A methionine near the start of the target chain anchors one side of this site, with a proline just before it and a valine and an arginine on the next turn of the helix. The target is a SWIM zinc finger family protein from Plasticicumulans sp., and the binder is an 86-residue helical minibinder.

Target sequence: MSETLETLLTPMTLVRSTDRATLQRAQPYAEGDAITWLTVEPQRLEARVQGSRPQPYVVEFAVRNDELRRRCNCPMGNEGGFCKHLAAVALAWLAGRAAAGLTEGELPTIRRHLQSLPAAELVELLMQHAVEDQALRARLLR

Starting binder: DHGYKDRMRLLGKAMKDPEAAKAFHEFVRKIVEGKESQKKLFEEFMSKVLTPEQQKHFGFLNFMFQLPIFAEAMGEDAEAVYKALQ

Modelled complex:
């Protein structure tokens, strides 16, 4: 199975890539408004992180050849270090994914409810969702 | 979900309180010892550091998934926490 950010950029990957001081310095960036998400895909994310200089740093995490690659154009990142900007983006991304995982914990209850509905009601639910979800429309029209 | 900022801010603020930090370290110690239910320990910890309204932002599995990160940030042994959670 091909690797993704979800399989490679884990809490333990972050812990093993960095240290306490860096994580502590990264937290204000992650909890504040310093991060602008440019791209978020299964195998790649890119973000800007507002640091101390006027121009924000660019941070990337990507899967290449089933390995996690990370890059930041700050001085430490250019030397190959795992900087606070990388840590902040990873923290924020993992926190968002953890929320999605909480939603997945509700899936058995949702499945049971859906299984109790008549087919006509299931169609209507899908139609309501399809009105606003372009990806779902594309799948249904194949 | 953009609600992650609110969750991180609540936890970060709570951990700056000395009593909350003490409760967190005790929670981690008990998780690593492995003698009590992890869910019970989580609920006791949350009740000590957050109001019932604030607790609604945190699910057990969500929080425990991130616990090695929180442990590392607070000076605990993240590897030991990770092993205890397996």
């Amino acid at each position: 199975m091909s690797e993704t950010l979800e399989t490679l950029l884990t809490p333990m990957t972050l812990v093993r890539s960095t240290d306490r001081a860096t994580l502590q310095r990264a937290q204000p960036y992650a909890e504040g408004d310093a991060i602008t998400w440019l791209t978020v895909e299964p195998q790649r994310l890119e973000a800007r992180v507002q640091g101390s200089r006027p121009q924000p740093y660019v941070v990337e995490f990507a899967v290449r050849n089933d390995e996690l690659r990370r890059r930041c154009n700050c001085p430490m990142g250019n030397e190959g270090g795992f900087c606070k900007h990388l840590a902040a983006v990873a923290l924020a991304w993992l926190a968002g994914r953890a929320a999605a995982g909480l939603t997945e914990g509700e899936l058995p209850t949702i499945r049971r409810h859906l299984q109790s509905l008549p087919a006509a009601e299931l169609v209507e639910l899908l139609m309501q969702h399809a009105v606003e979800d372009q990806a779902l429309r594309a799948r249904l029209l194949r | 979900d953009h609600g992650y900022k609110d969750r991180m801010r609540l936890l970060g603020k709570a951990m700056k309180d000395p009593e909350a930090a003490k409760a967190f370290h005790e929670f981690v110690r008990k998780i690593v010892e492995g003698k009590e239910s992890q869910k019970k320990l989580f609920e006791e910890f949350m009740s000590k550091v957050l109001t019932p309204e604030q607790q609604k932002h945190f699910g057990f599995l969500n929080f425990m998934f991130q616990l090695p990160i929180f442990a590392e940030a607070m000076g605990e042994d993240a590897e030991a926490v990770y092993k205890a959670l397996q």

That methionine is the target's Met12, and the binder meets it with Pro68, Glu79 and Tyr82. Binder helices 5 and 6 cover the surrounding target helix, while helix 1 lies against the target's Ala30 to Asp33 and an alanine-rich stretch around Ala95. All structures and effects described here come from computation, and none has been measured in an experiment. Each mutant is built on the best design so far, called the template, and is compared with it. Mutations always refer to the binder.

With D1P+N62P, the binder is predicted to hold the target far more loosely than the starting template. Asp1, at the tip of the binder, has no lasting contact, but Asn62 in helix 5 rests on the target's Ala98 and hydrogen bonds to its backbone. The mutant cannot be placed with confidence. Proline cannot donate that bond and tends to break helices, so N62P is the likelier cause, though the pair is not separated.

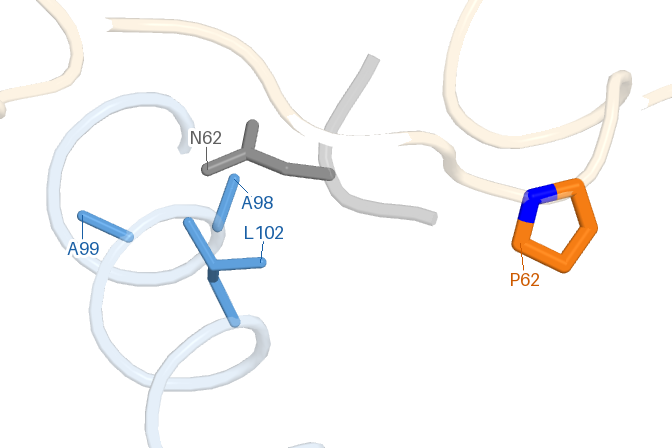
N62P overlaid on the template's pose near target Ala98, Ala99 and Leu102, with the old side chain gray, the new one orange and target residues blue. Only one of the repeated predictions is pictured each time, with dashes for its possible hydrogen bonds; the text follows the consensus of the predictions, so the two can differ.

By the model's reckoning, R9D is a weaker binder than the template. Arg9 in binder helix 1 lies against the target's Glu31 and hydrogen bonds to its backbone, whereas the aspartate mutant has no dependable pose. The change probably costs both reach and charge complementarity, since it puts a short acid beside the target's Glu31 and Asp33.

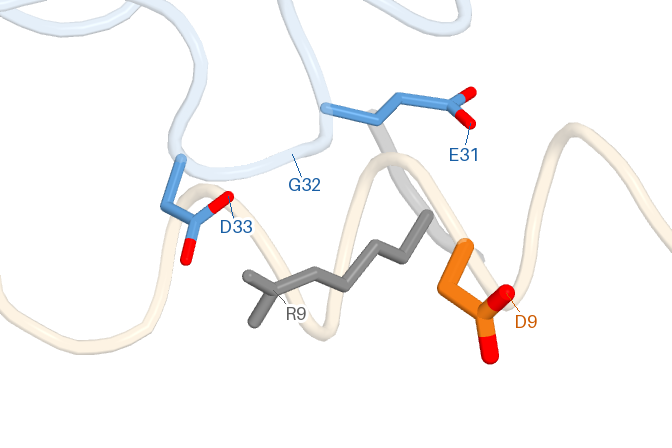
R9D beside target Glu31, Gly32 and Asp33.

Scoring places A73G below the template in predicted binding. The binder's Ala73 makes a backbone hydrogen bond to the target's Gln24, and with glycine the docking becomes uncertain. Glycine could in principle make the same bond, so the loss may instead reflect added flexibility at the end of helix 5.

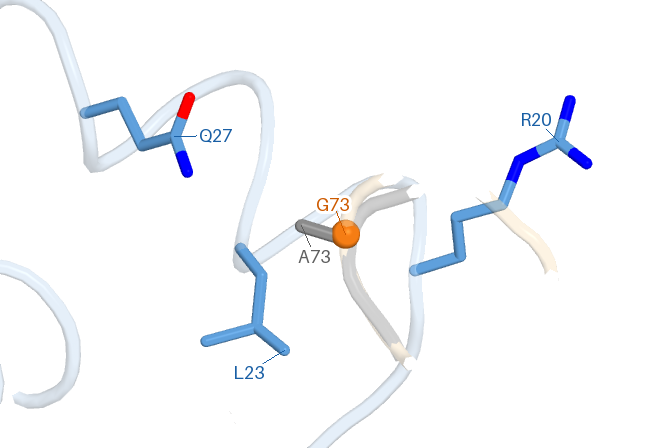
A73G overlaid on the template's pose, with target Arg20, Leu23 and Gln27.

Once F65H+I69V is made, the modelled interaction is greatly strengthened. In binder helix 5, Phe65 touches the target's Pro11, Leu94 and Ala98, while His65 keeps only Pro11. Val69 covers Pro11 and Leu14 just as isoleucine does. Elsewhere, the binder's Tyr4 gains a hydrogen bond to the target's Trp37. Slightly smaller side chains may let the whole binder seat better, but neither mutation can be credited alone. This mutant becomes the template.

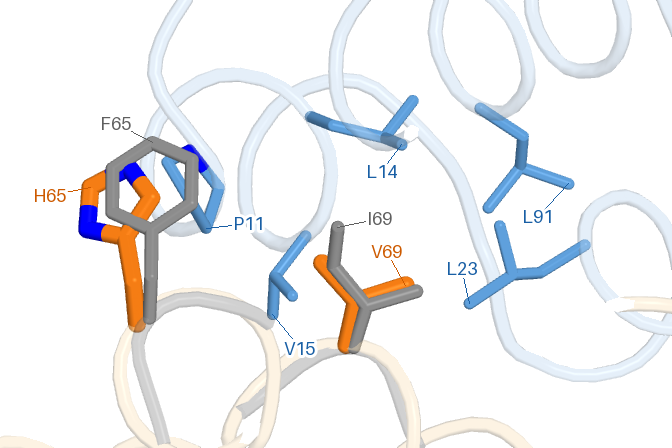
F65H and I69V, with the old binder overlaid on the new pose, among target Pro11, Leu14, Val15, Leu23 and Leu91.

Q66E+E72D is expected to bind much more loosely than this new template. The binder's Gln66 lies on the target's Ala95. Its Glu72 lies across the target's Val15 and Leu23 and meets Arg20 through a salt bridge and a backbone hydrogen bond. No reliable complex emerges for the mutant. Aspartate offers less carbon to that nonpolar patch, and Glu66 brings a charge up to an alanine, so either could be responsible.

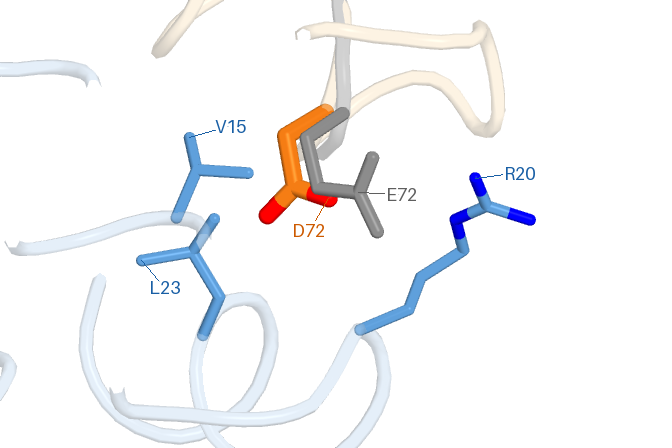
E72D overlaid on the template's pose, facing target Val15, Arg20 and Leu23.

The model makes Q86E a far weaker binder than the template. Neither glutamine nor glutamate at the binder's last position keeps steady contact with the target. The pose nevertheless shifts, and the binder's Arg9 loses its hydrogen bond to the backbone of target Glu31 and its salt bridge with Asp33. Local contacts do not explain why the binder moves.

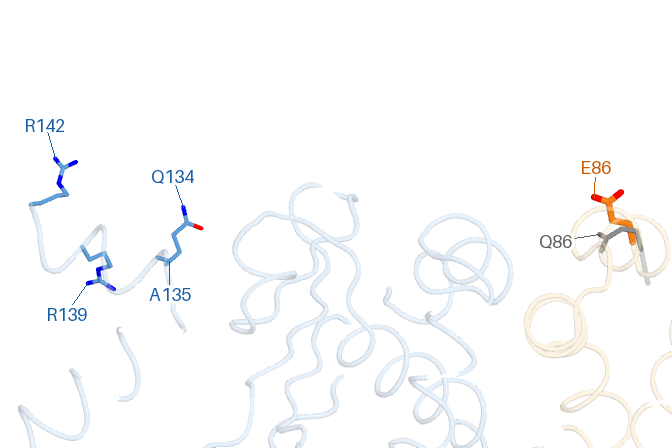
Q86E with target Gln134, Ala135, Arg139 and Arg142.

Scoring of Q86W puts its predicted binding well below the template's. A large aromatic now replaces the same terminal glutamine, and the binder's position on the target is left in doubt. With no steady contact to lose, the cause is unclear, although glutamine fares better here than either an acid or a bulky ring.

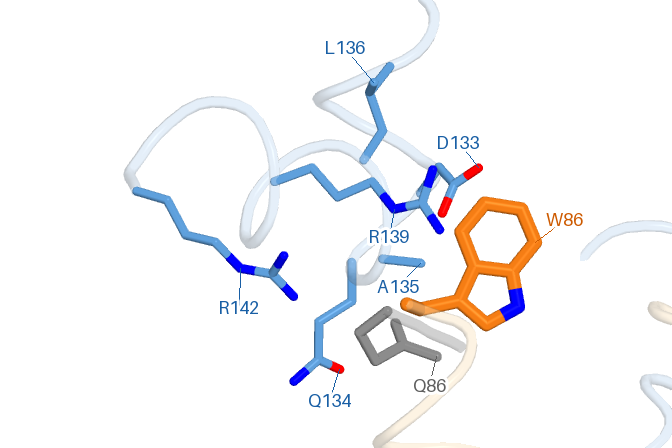
Q86W overlaid on the template's pose, with target Asp133 to Leu136, Arg139 and Arg142.

Once Y4H+R9P is made, the computed interaction is badly undermined. The binder's Tyr4 hydrogen bonds to the target's Trp37 and lies over Ala92, Ala95 and Gly96, while its Arg9 engages Glu31 and Asp33. The mutant finds no convincing pose. Histidine is shorter than tyrosine, and proline removes a positive charge while probably kinking helix 1. Their separate shares are unknown.

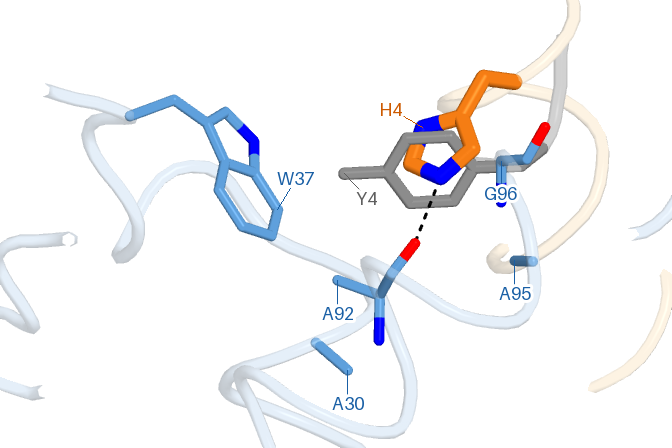
Y4H among target Ala30, Trp37, Ala92, Ala95 and Gly96.

As for N62F, it is predicted to bind far more loosely than the template. Phenylalanine cannot replace the hydrogen bond from the binder's Asn62 to the backbone of target Ala98, and no trustworthy docking is found. Taken with the earlier proline mutant, this suggests that the position needs a compact donor able to sit close to the target's main chain.

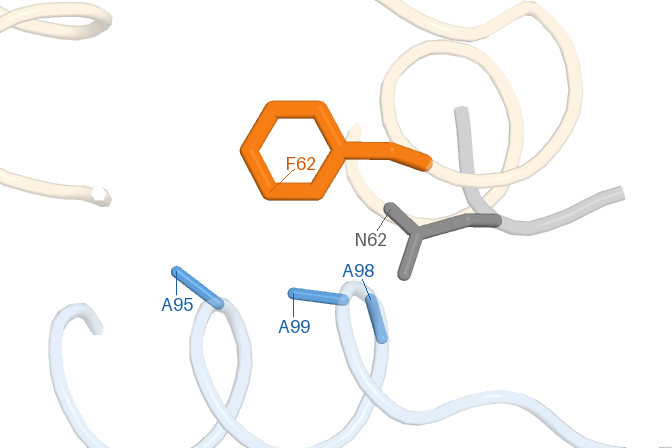
N62F next to target Ala95, Ala98 and Ala99.

By the model's estimate, L61F is a much weaker binder than the template. Position 61 in binder helix 5 makes no sustained contact with the target as either leucine or phenylalanine, yet the pose changes. The larger ring might disturb the binder's own packing, but the interface contacts offer no explanation.

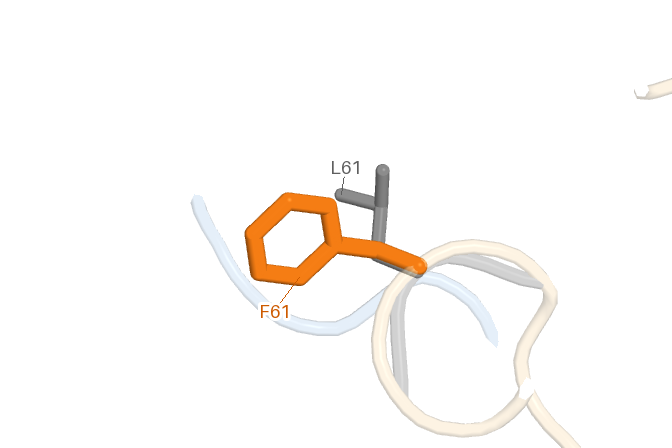
L61F, with the old binder overlaid on the new pose and no target residue close enough to draw.

Scoring ranks E79M far below the template in predicted affinity. Glu79 in binder helix 6 does two jobs, leaning on the target's Met12 and forming a salt bridge with Arg16. Methionine could supply similar nonpolar contact but has no charge, and the mutant's placement is unreliable. That points to the salt bridge as the important loss.

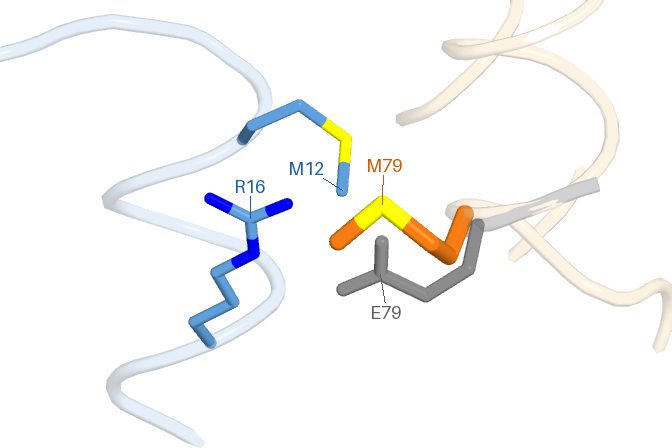
E79M overlaid on the template's pose, beside target Met12 and Arg16.

With Y4W in place, the modelled interaction is weakened. Tryptophan still covers the target's Ala92, Ala95 and Gly96, but the hydrogen bond from tyrosine to target Trp37 is gone. The binder's Arg7 also loses its bond to the backbone of target Ala95, while its Lys5 gains one to the backbone of Gly32. An aromatic face seems to suit this flat patch, with tyrosine offering the better size and polar tip.

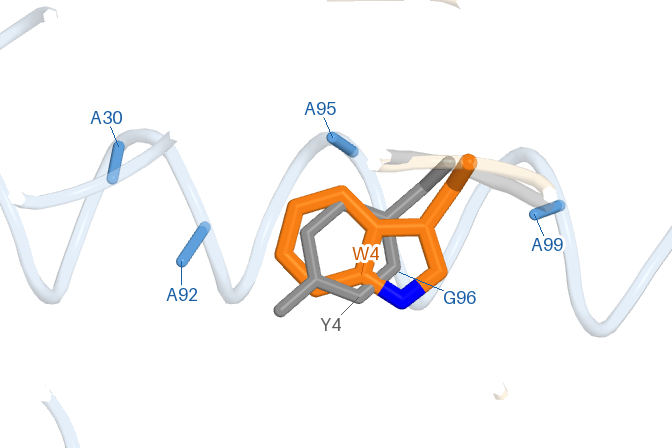
Y4W, with the old binder overlaid on the new pose, against target Ala30, Ala92, Ala95, Gly96 and Ala99.

Y4M+H65W is expected to grip the target much more loosely than the template. Methionine gives up both the ring of the binder's Tyr4 and its bond to target Trp37. Tryptophan adds bulk where the binder's His65 meets target Pro11. The model cannot settle on a complex, and while both changes are plausible liabilities, this mutant does not distinguish them.

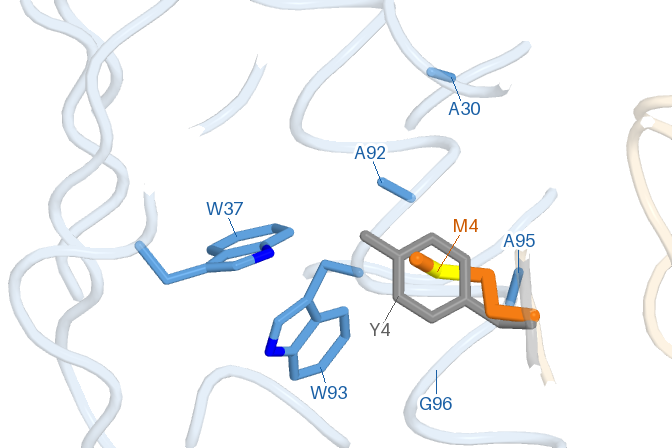
Y4M surrounded by target Ala30, Trp37, Ala92, Trp93, Ala95 and Gly96.

The model reckons E79G a far weaker binder than the template. Glycine has no side chain to reach the target's Met12 or Arg16, and it may also loosen binder helix 6. The pose is again uncertain, as it is with methionine, which fits a need for the acid at this position.

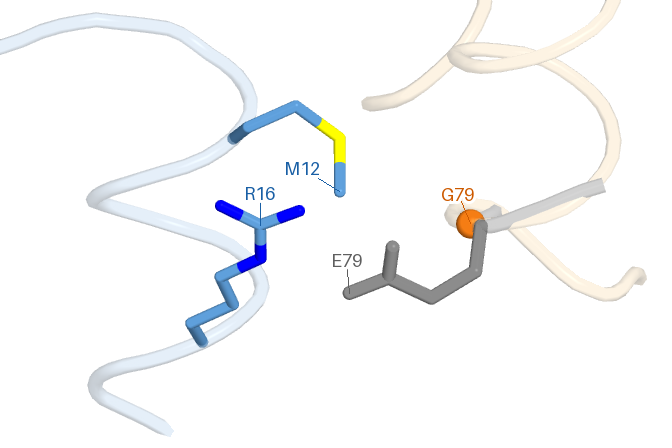
E79G overlaid on the template's pose, opposite target Met12 and Arg16.

Scoring of A78V+E79A leaves it well below the template in predicted binding. The binder's Ala78 sits against the target's Val15, where a branched side chain could crowd the fit, and Ala79 cannot pair with target Arg16. The mutant has no well-defined binding mode. Since the other replacements of Glu79 do as badly alone, little can be concluded about Val78.

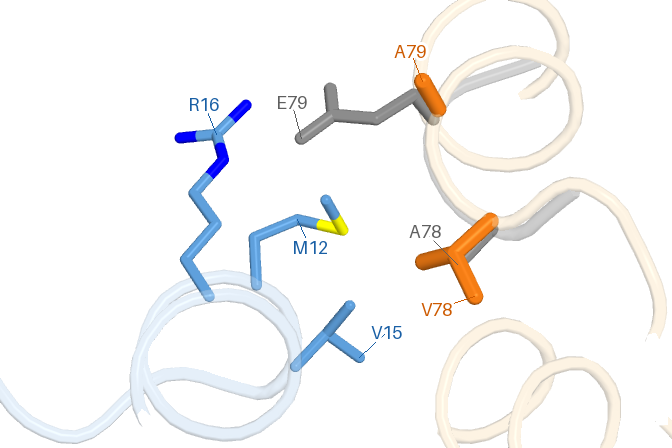
A78V and E79A overlaid on the template's pose, with target Met12, Val15 and Arg16.

Once Q38F is made, the predicted interaction is strengthened. Position 38 in binder helix 3 has no steady target contact before or after, but the pose shifts. The binder's Met8 trades the target's Ala95 for Leu91 and gains a backbone hydrogen bond to Gln27, and its Lys5 bonds to the backbone of Gly32. Meanwhile, binder Arg9 gives up its hydrogen bond to Glu31 and its salt bridge with Asp33. The benefit appears indirect, perhaps a reseating of helix 1. Phe38 is carried into the template.

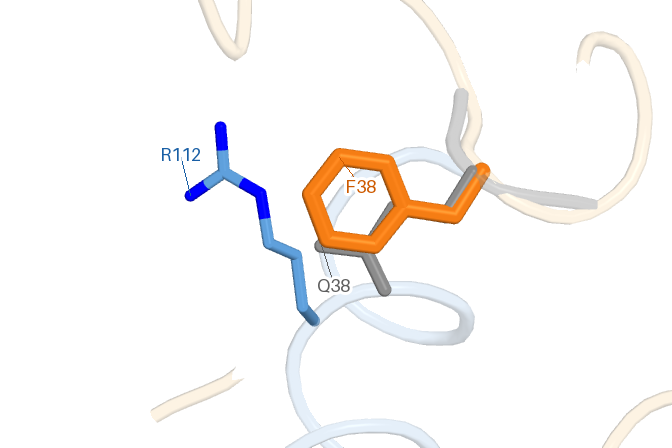
Q38F, with the old binder overlaid on the new pose, near target Arg112.

E72L is predicted to bind more tightly than the updated template. In this pose, the binder's Glu72 touches the target's Val15 and Leu23 but no longer forms a salt bridge with Arg20. Leucine keeps both contacts and extends them to the target's Thr18 and Asp19. A nonpolar side chain likely suits this patch better than an unpaired acid, which is costly to bury. Leu72 joins the template.

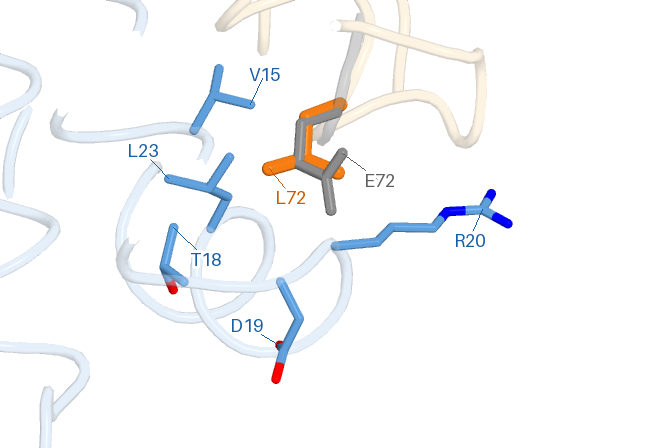
E72L against target Val15, Thr18, Asp19, Arg20 and Leu23.

By the model's reckoning, K39R+L72F is a far weaker binder than the template. The binder's Lys39 only grazes the target's Leu125, and arginine makes no lasting contact. Phe72 touches the same target residues as leucine. Elsewhere, binder Gln66 loses the target's Ala98, while binder Tyr4 picks up Gly96. The ring may be too bulky for helix 5 to lie as before, but these small contact changes hardly explain the drop, and K39R may contribute.

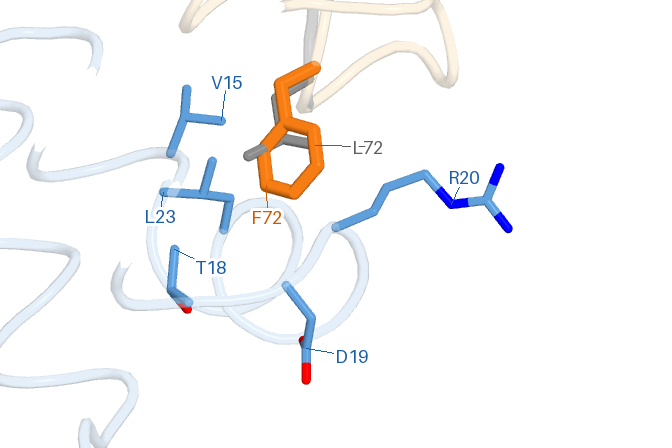
L72F against target Val15, Thr18, Asp19, Arg20 and Leu23.

Scoring places G75Q far below the template in predicted binding. Gly75, in the loop between binder helices 5 and 6, just brushes the target's Arg20, and glutamine makes fuller contact with it. The binder's Val69 also gains the target's Leu23, and its Arg7 gains a bond to the backbone of Ala95. However, Arg7 leaves Ala99, and binder Tyr4 loses both its hydrogen bond and its packing with target Trp37. The turn may need glycine's flexibility, with any distortion felt across the interface.

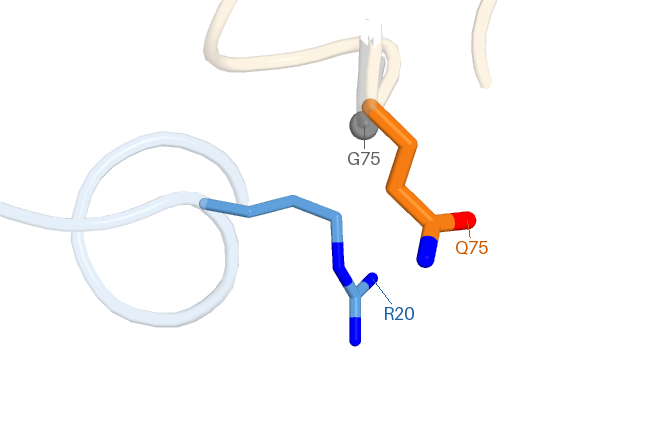
G75Q beside target Arg20.

The best design overall carries Q38F+F65H+I69V+E72L. Its modelled interface is confident, and it is predicted to bind far better than the starting design.

Final binder: DHGYKDRMRLLGKAMKDPEAAKAFHEFVRKIVEGKESFKKLFEEFMSKVLTPEQQKHFGFLNFMHQLPVFALAMGEDAEAVYKALQ

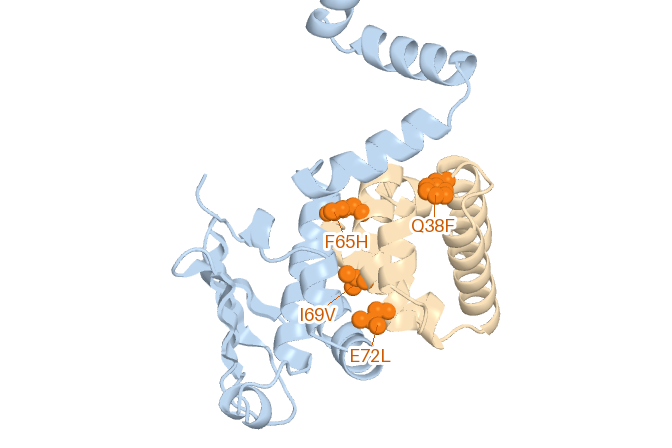
The whole final complex, with the target pale blue, the binder pale orange and the side chains that differ from the start as orange spheres.

The predictions favor a binder that combines close nonpolar packing with a few well-placed polar anchors. Around the target's Met12, they favor keeping the binder's Pro68 and Tyr82 contacts together with glutamate at 79, which pairs with target Arg16. Along binder helix 5, they favor moderate side chains: His65 and Val69, supported only as a pair, over the target's Pro11 and Leu14, and leucine at 72 over Val15 and Leu23. Binder position 62 appears to need a small hydrogen bond donor such as asparagine for the backbone of target Ala98.

On binder helix 1, tyrosine is preferred at 4, where it lies on the target's alanines and bonds to Trp37. Lys5 and Arg9 suit the acidic stretch from target Glu31 to Asp33, and Met8 fills in against Ala30 and Leu91. Away from the main contacts, the model prefers Phe38, Leu61 and Gln86 in the binder, for reasons the contacts leave unclear, although Leu61 does reach the target's Ile110 and His113 in the final pose.

The predictions argue against an acid at binder position 9, a neutral residue at 79, glycine at 73 and replacing the loop glycine at 75. They also counsel caution with prolines in the contacting helices and with large aromatics along helix 5, even where these seem to offer more surface to the target.